We start from a nanobody and its target, a peptidyl-prolyl cis-trans isomerase from Thermoactinomycetaceae.

Here is the target: MEAIILITGKVNHTVTLDPTLWIFDERRFEMKEYFPDIDGLGMEFAPFLAHAEPQVDADHVVLHQQDGTQIPLSLKAAQQAILQFAEQGKPIGSDGPALFYLNDGSHRNQPIGSIRKVEVK

And here is the starting nanobody: QVQLQESGGGLVQAGGSLRLSCAASGSVSGIGAMGWYRQAPGKQREFVAISYGEIIAYAGSVKGRFTISRDNAKNTVYLQMNSLEPEDTAVYYCNVLIGRNDYWGQGTQVTVSA

Structure prediction before any mutation:
């Protein structure tokens, strides 16, 4: 599946995310519930991270983008994140399959796209 | 408050067709996704079809036989069901997403006889 995101690293279970399935996942919601100016559909990241079962010594996560860029985030920031999978009635385009939004009060307004792996460290 | 009214169910012989309709009324401004689920006796409710803007998705078991469509002016979603099989027998539920809330209809029975 070319449009998947893996959760790996210091976890008890590797988890595969396929955002193309989220349109019929009953946990989906309209992005405006968290970000009033964003038109689209999203999922909370926390249930997926919890399903992977981070190990007791896990400290943070690293987001791995398609181009090899690595972005460290605290475990708390990852647990609060929102993943947008549809925008204005369409799937996320070239920055897909999902856009990662921080929801930690930082007011950082740029989502993180092109993510292929979330590594728990 | 959102109210959903399904119609169009019934009894049909295998190979036949039915068209389901679901009209949404009440506080329906801003409907995002509309779709259909079904539940056969003794089974869990399963996804059938969903429409959100240009995104249209179907369960594998109905793809090619069922077609979802919407009339946004009437806040109505349709399910055209062709080449019906006995395995399609179920209560069909309309679903709409507004914000974080899913709203469900009361269901309409579809029975496909051999």
């Amino acid at each position: 599946m070319e449009a998947i995101i893996l959760i790996t690293g210091k976890v008890n279970h590797t988890v595969t995310l396929d955002p193309t399935l989220w349109i019929f996942d009953e946990r989906r919601f309209e992005m405006k519930e968290y970000f009033p100016d964003i038109d689209g559909l999203g999922m909370e990241f926390a249930p997926f991270l919890a399903h992977a079962e981070p190990q007791v010594d896990a400290d943070h996560v690293v987001l791995h983008q398609q181009d090899g860029t690595q972005i460290p985030l605290s475990l708390k920031a990852a647990q609060q994140a929102i993943l947008q999978f549809a925008e204005q009635g369409k799937p996320i385009g070239s920055d897909g399959p999902a856009l990662f939004y921080l929801n930690d009060g930082s007011h950082r307004n740029q989502p993180i796209g092109s993510i292929r792996k979330v590594e728990v460290k | 408050q959102v109210q959903l009214q399904e119609s169009g169910g019934g009894l049909v012989q295998a190979g036949g067709s039915l068209r389901l309709s679901c009209a949404a009324s009440g506080s329906v401004s801003g409907i995002g996704a509309m779709g259909w689920y079904r539940q056969a006796p003794g089974k869990q409710r399963e996804f059938v079809a969903i429409s959100y803007g240009e995104i249209i998705a179907y369960a594998g078991s109905v793809k090619g036989r069922f077609t979802i469509s919407r009339d946004n002016a009437k806040n109505t979603v349709y399910l055209q069901m062709n080449s019906l099989e006995p395995e399609d027998t179920a209560v069909y539920y309309c679903n709409v997403l507004i914000g974080r809330n899913d709203y469900w209809g009361q269901g309409t029975q579809v029975t496909v006889s051999a």

Numbering runs sequentially along each chain, without an antibody scheme. Structures and outcomes are computed rather than measured, with each shift in predicted binding reflecting how a structure prediction model scores that variant's interface.

The nanobody sits mainly on two of its loops. In CDR2, I50 and Y52 rest on target I23, with Y52 also reaching target L41, A86 and G89, while binder E54 and I55 hold the target loop from G89 to P91. In CDR3, N95, L97 and D102 gather around target R28, G99 pairs its backbone with target E30, and R100 reaches target F29, E33, Y34 and E44. From the framework, Y37 and F47 meet target F24, and R45 and W104 meet target E26.

Every change is made to the binder, on the running best, which for now is this design.

## Variant 1

N95→K + G99→A is far inferior by the score. In the starting design, N95 hydrogen-bonds to target R28 and G99 to the backbone of target E30; now the model cannot place the binder with confidence. A lysine beside that arginine may be repelled, though we cannot separate its effect from the alanine's.

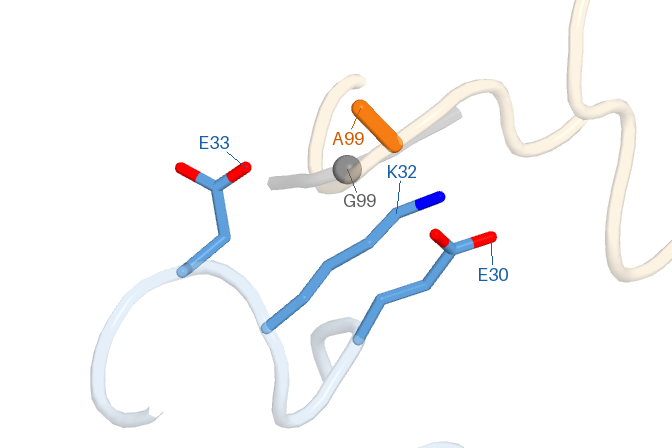
G99→A is overlaid on the earlier pose, with the old residue gray, the new one orange, and target E30, K32 and E33 blue. In every panel, a dashed line is a polar contact in that particular model; the text counts only contacts that most of the models share.

## Variant 2

With I31→P + Y52→K + L97→V, the score rates the design far inferior, and no reliable pose emerges. Binder I31 only grazes target E30, but Y52 covers a largely nonpolar patch and L97 lies against target R28 and F29. Putting a charge on that patch and shortening the leucine could each spoil the packing.

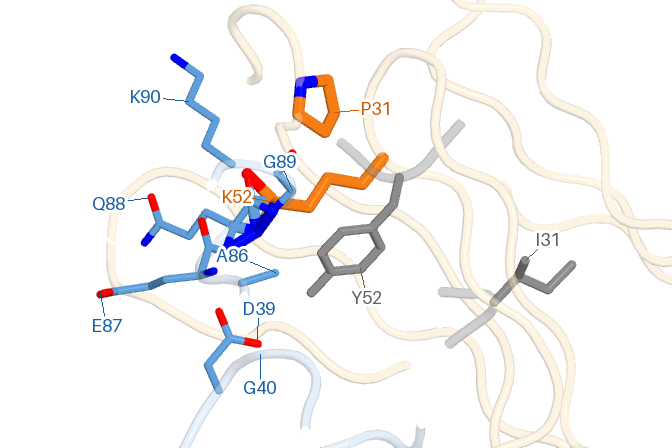
Y52→K and I31→P are shown with target D39, G40 and A86 through K90.

## Variant 3

Y52→L + E54→N + N95→D also proves far inferior by the score. The changes remove the aromatic ring on target I23 and L41, the charge that pairs with target K90, and the amide bonded to target R28. Aspartate might seem to suit that arginine, but the placement is too uncertain to tell.

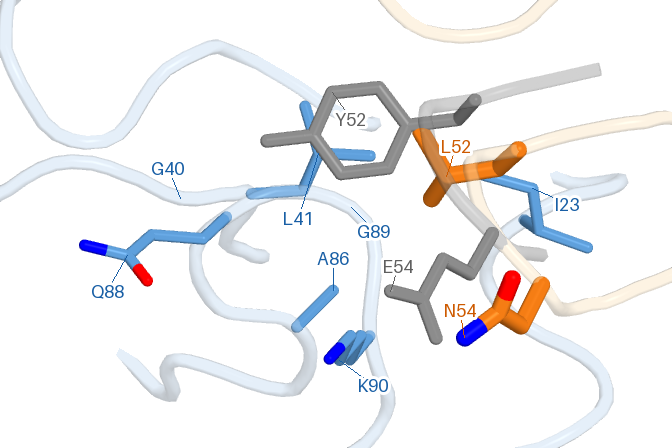
Y52→L and E54→N appear beside target I23, L41, G89 and K90.

## Variant 4

By the score, Y52→F + G99→N is far inferior to the running best. Phenylalanine keeps the ring that lies on target I23 and L41, and asparagine could in principle keep the backbone bond to target E30. Yet the model finds no convincing arrangement, and the old contacts do not explain why.

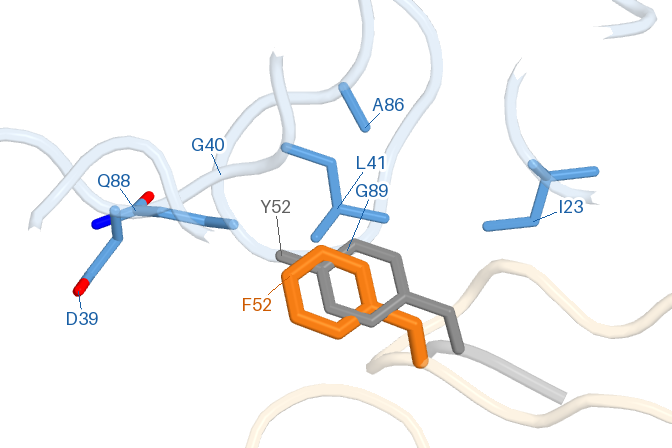
Y52→F is shown among target I23, L41, A86 and G89.

## Variant 5

I55→V + D102→S comes out far inferior by the score, with no dependable pose. Valine offers less surface to target G89, K90 and P91, and serine cannot replace the salt bridge to target R28. Either loss could matter.

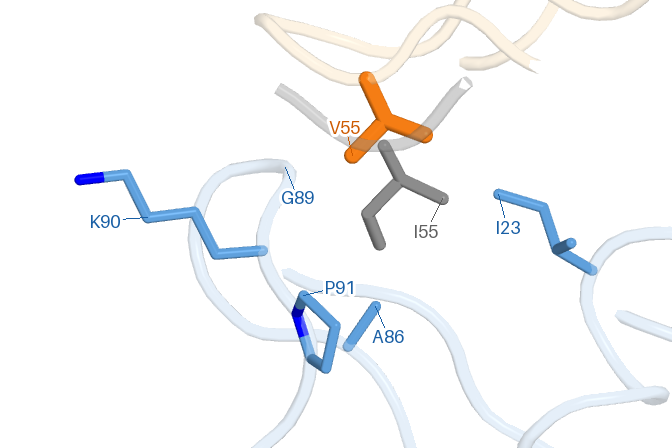
I55→V is drawn with target I23, A86 and G89 through P91.

## Variant 6

V28→I + G32→N + G99→R is superior by the score, and all three changes are carried forward. Where binder G32 only brushed target E30, N32 hydrogen-bonds to it. R99 keeps the backbone pairing with target E30, lies against target K32 and bonds to its backbone, and forms a salt bridge with target E33. Binder position 28 has no steady contact before or after.

Two hydrogen bonds disappear, from binder Y37 to the backbone of target F24 and from binder N95 to target R28. The new polar contacts along this acidic stretch plausibly outweigh them, though no single change can take the credit.

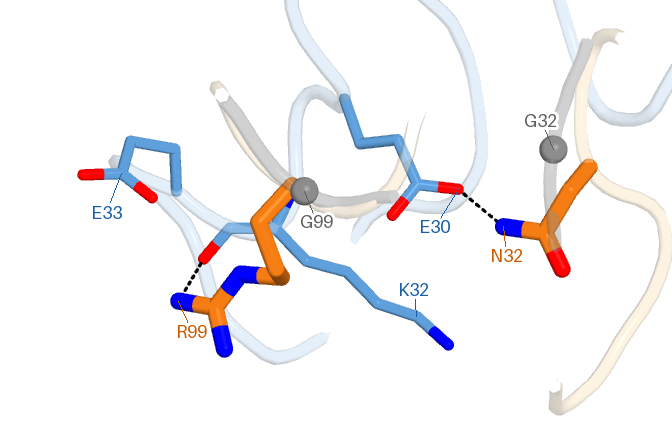
G99→R and G32→N are shown with target E30, K32 and E33.

## Variant 7

Against the new running best, Y52→F + R100→V is far inferior by the score. The binder adopts a different pose, in which F52 keeps target I23 and A86 but trades L41, Q88 and G89 for K90 and P91. V100 touches target R28 and F29, without the arginine's hydrogen bond to target Y34 or salt bridge to target E44. Those polar links may help fix the orientation.

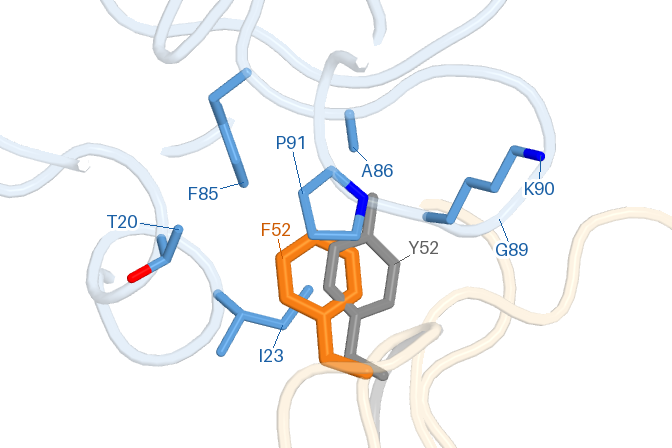
Y52→F appears near target I23, A86, K90 and P91, with the old binder overlaid on the new pose.

## Variant 8

The score rates I50→L + I98→R superior, making it the running best. L50 rests on target I23, as the isoleucine did. Binder I98 hardly reached target E30, whereas R98 forms a salt bridge with it. Elsewhere, binder I55, A57 and L97 gain packing on target I23, F24 and E30, respectively. Both charge pairing and a closer fit may contribute.

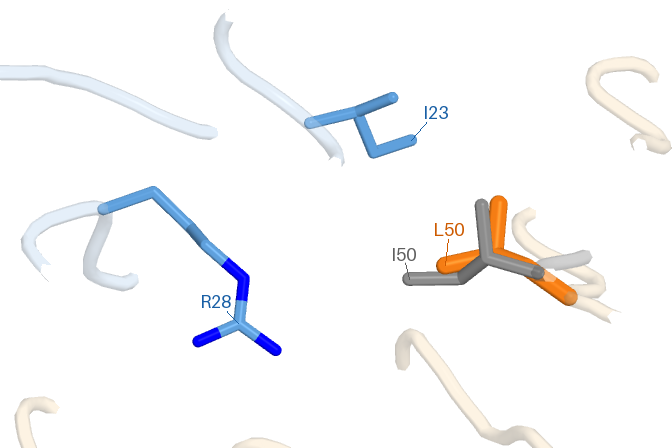
I50→L is drawn beside target I23 and R28.

## Variant 9

N32→S + L97→Y + R98→N is far inferior by the score and leaves the pose unresolved. All three original residues meet target E30, through a hydrogen bond, packing and a salt bridge, respectively. Serine has less reach, tyrosine may crowd the site, and asparagine has no charge to offer.

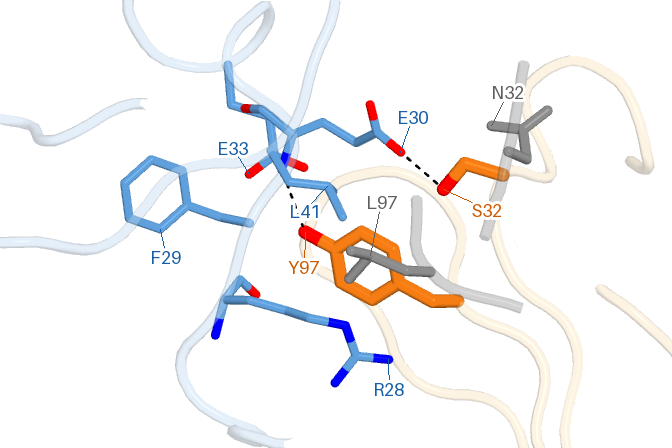
L97→Y and N32→S are shown with target R28, F29, E30 and E33.

## Variant 10

For G53→H + R100→M + D102→E, the result is far inferior by the score, and the new contacts cannot be trusted. Histidine adds bulk where glycine skims target G89. Methionine is long but cannot form the salt bridge to target E44. Glutamate keeps the charge that pairs with target R28, though perhaps at an awkward distance.

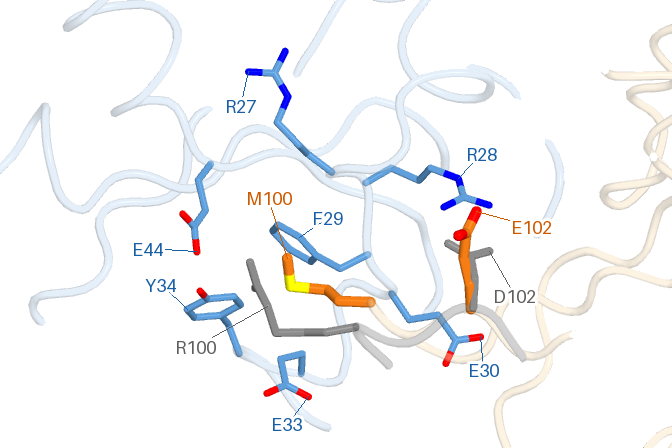
R100→M and D102→E are overlaid on the earlier pose near target R28, F29, Y34 and E44.

## Variant 11

G53→L + L97→I gives a design far inferior by the score, which the model cannot seat reliably. Binder G53 scarcely meets target G89, so its value may lie in its small size or backbone freedom. Isoleucine branches closer to the backbone than leucine and may fit less well against target R28, F29 and E30.

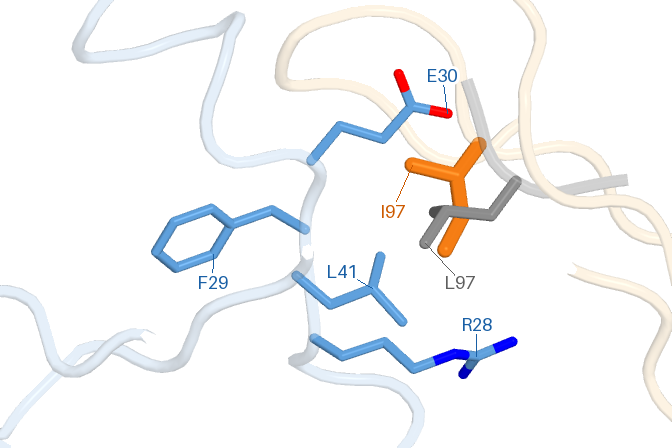
L97→I appears with target R28, F29, E30 and L41.

## Variant 12

Take E54→T + I55→L + R99→I: it is far inferior by the score, and its placement is uncertain. Threonine gives up the salt bridge to target K90, and leucine reshapes the contact with target I23 and the loop around K90. At binder position 99, a nonpolar branch replaces the long, charged chain lying along target K32 and E33, probably a poorer match.

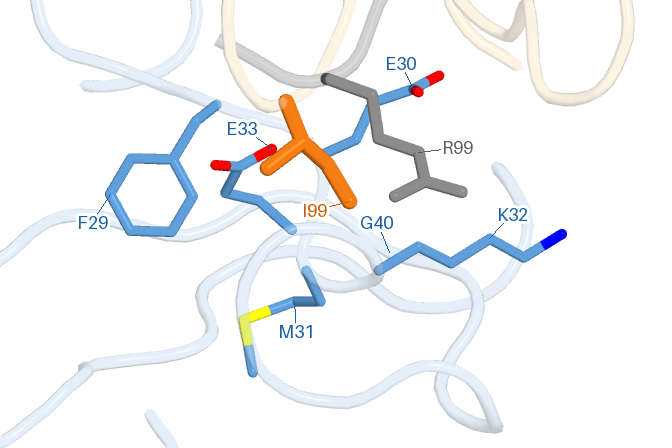
R99→I is overlaid on the earlier pose beside target E30, K32 and E33.

## Variant 13

The score puts I31→L + L50→F + N95→D far below the running best. Beforehand, I31 leans on target Q88, L50 rests on target I23, and N95 only just reaches target R28. Phenylalanine may be too bulky for its place, but without a credible pose that remains a guess.

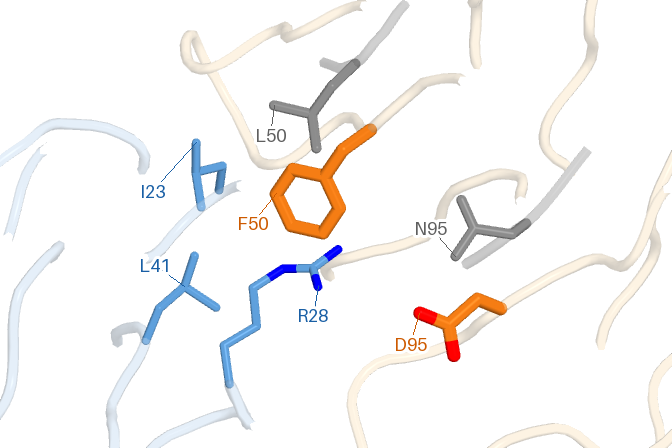
L50→F and N95→D are drawn with target I23, R28 and L41.

## Variant 14

G53→N + L97→Y + R100→H is far inferior by the score, with no settled arrangement. Asparagine adds a side chain near target G89, and tyrosine puts a large ring where leucine fits against target R28, F29 and E30. Histidine, shorter than arginine and mostly neutral, is unlikely to preserve the links to target Y34 and E44.

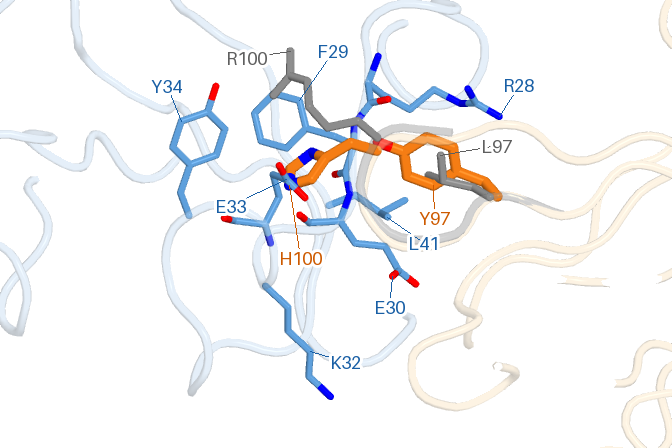
R100→H and L97→Y are overlaid on the earlier pose near target R28, F29, E33 and Y34.

## Variant 15

With A57→V + L97→H + R99→L, we get a design far inferior by the score and no clear pose. Valine enlarges a small residue against target F24, histidine brings polarity next to target F29, and leucine removes a positive charge near target E33. Any of these could disturb the fit.

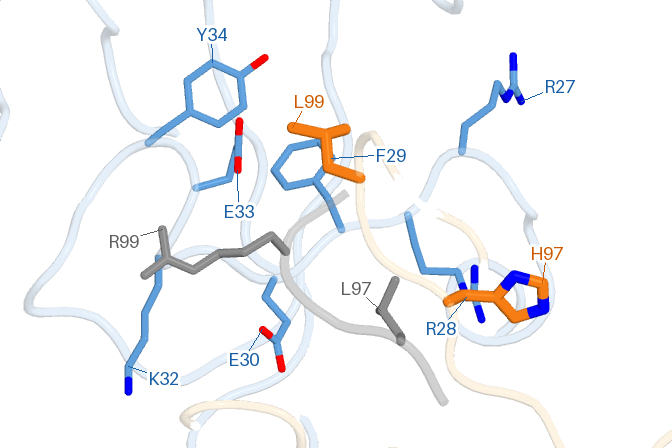
R99→L and L97→H are overlaid on the earlier pose with target R28, F29, E30, K32 and E33.

## Variant 16

Y52→D + A57→I + R100→Y ranks as far inferior by the score, and the model is unsure where it sits. Aspartate replaces a ring that covers target I23, L41 and A86 and, in the running best, hydrogen-bonds to the backbone of target G89. Isoleucine may crowd target F24, and tyrosine cannot balance the charge of target E44.

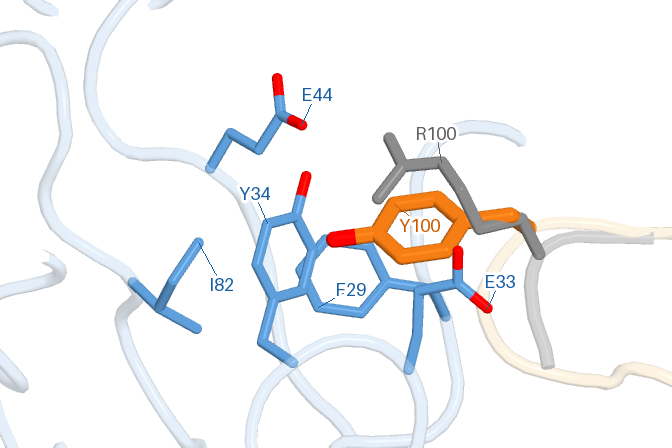
R100→Y is overlaid on the earlier pose among target F29, E33, Y34 and E44.

## Variant 17

By the score, Y52→M + R100→L is far inferior, and no trustworthy pose results. Both replacements can pack, but neither reproduces the original polar links, from Y52 to target G89 and from R100 to target Y34 and E44. Nonpolar bulk alone seems insufficient at one or both sites.

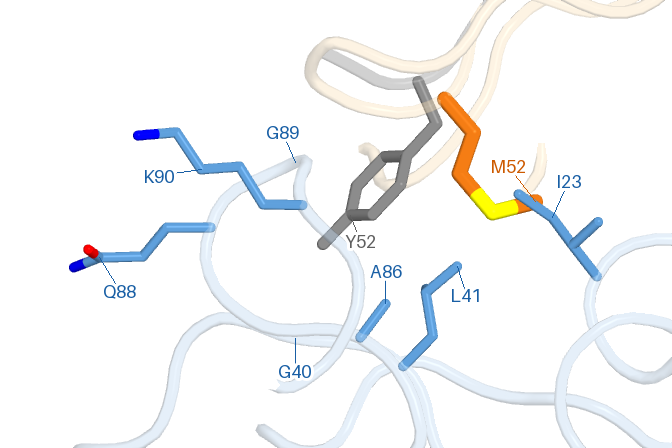
Y52→M is overlaid on the earlier pose beside target I23, L41, A86 and G89.

## Variant 18

E54→F + R98→L is inferior by the score, so the running best stands. F54 keeps the backbone bond to target G89 and still lies against target K90, but loses the salt bridge. L98 only grazes target E30, losing that salt bridge too. The charge pairs appear to help, while the surviving backbone bond and packing may limit the damage.

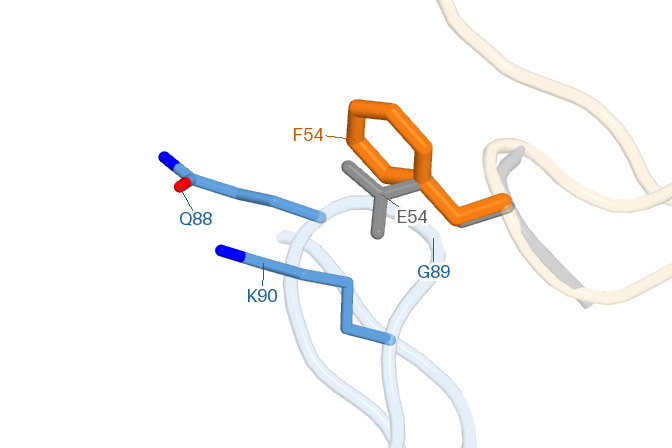
E54→F is shown with target Q88, G89 and K90.

## The overall best

The best design is variant 8, carrying V28→I + G32→N + I50→L + I98→R + G99→R. It is far superior to the start by the score, and its interface is predicted with confidence.

Here is its sequence: QVQLQESGGGLVQAGGSLRLSCAASGSISGINAMGWYRQAPGKQREFVALSYGEIIAYAGSVKGRFTISRDNAKNTVYLQMNSLEPEDTAVYYCNVLRRRNDYWGQGTQVTVSA

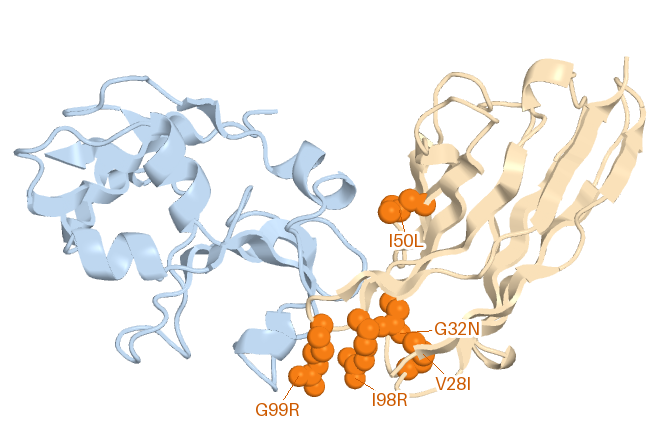
The whole final complex shows the target in pale blue and the binder in pale orange, with side chains that differ from the start as orange spheres.

So what does this target want? Along its acidic stretch, the predictions favor hydrogen bonding and positive charge: binder N32 and R98 at target E30, R99 along target E30, K32 and E33, and R100 reaching target Y34 and E44. The target's basic residues are answered by acids, with binder E54 at K90 and binder D102 at R28. Binder positions 54 and 99 also pair backbone to backbone with the target.

Around target I23, F24 and L41, the predictions favor closely fitted packing from binder F47, L50, Y52, I55 and a small A57, with binder L97 against target F29 and a glycine kept at binder position 53.

Because the changes always come in groups, these preferences are inferences. Still, every variant that replaces binder Y52, G53, I55, N95, L97 or R100 is far inferior by the score, even when the swap looks conservative. The predictions favor keeping that core and adding polar contacts beside it, while avoiding extra bulk in the packed regions and neutral replacements for the salt bridges.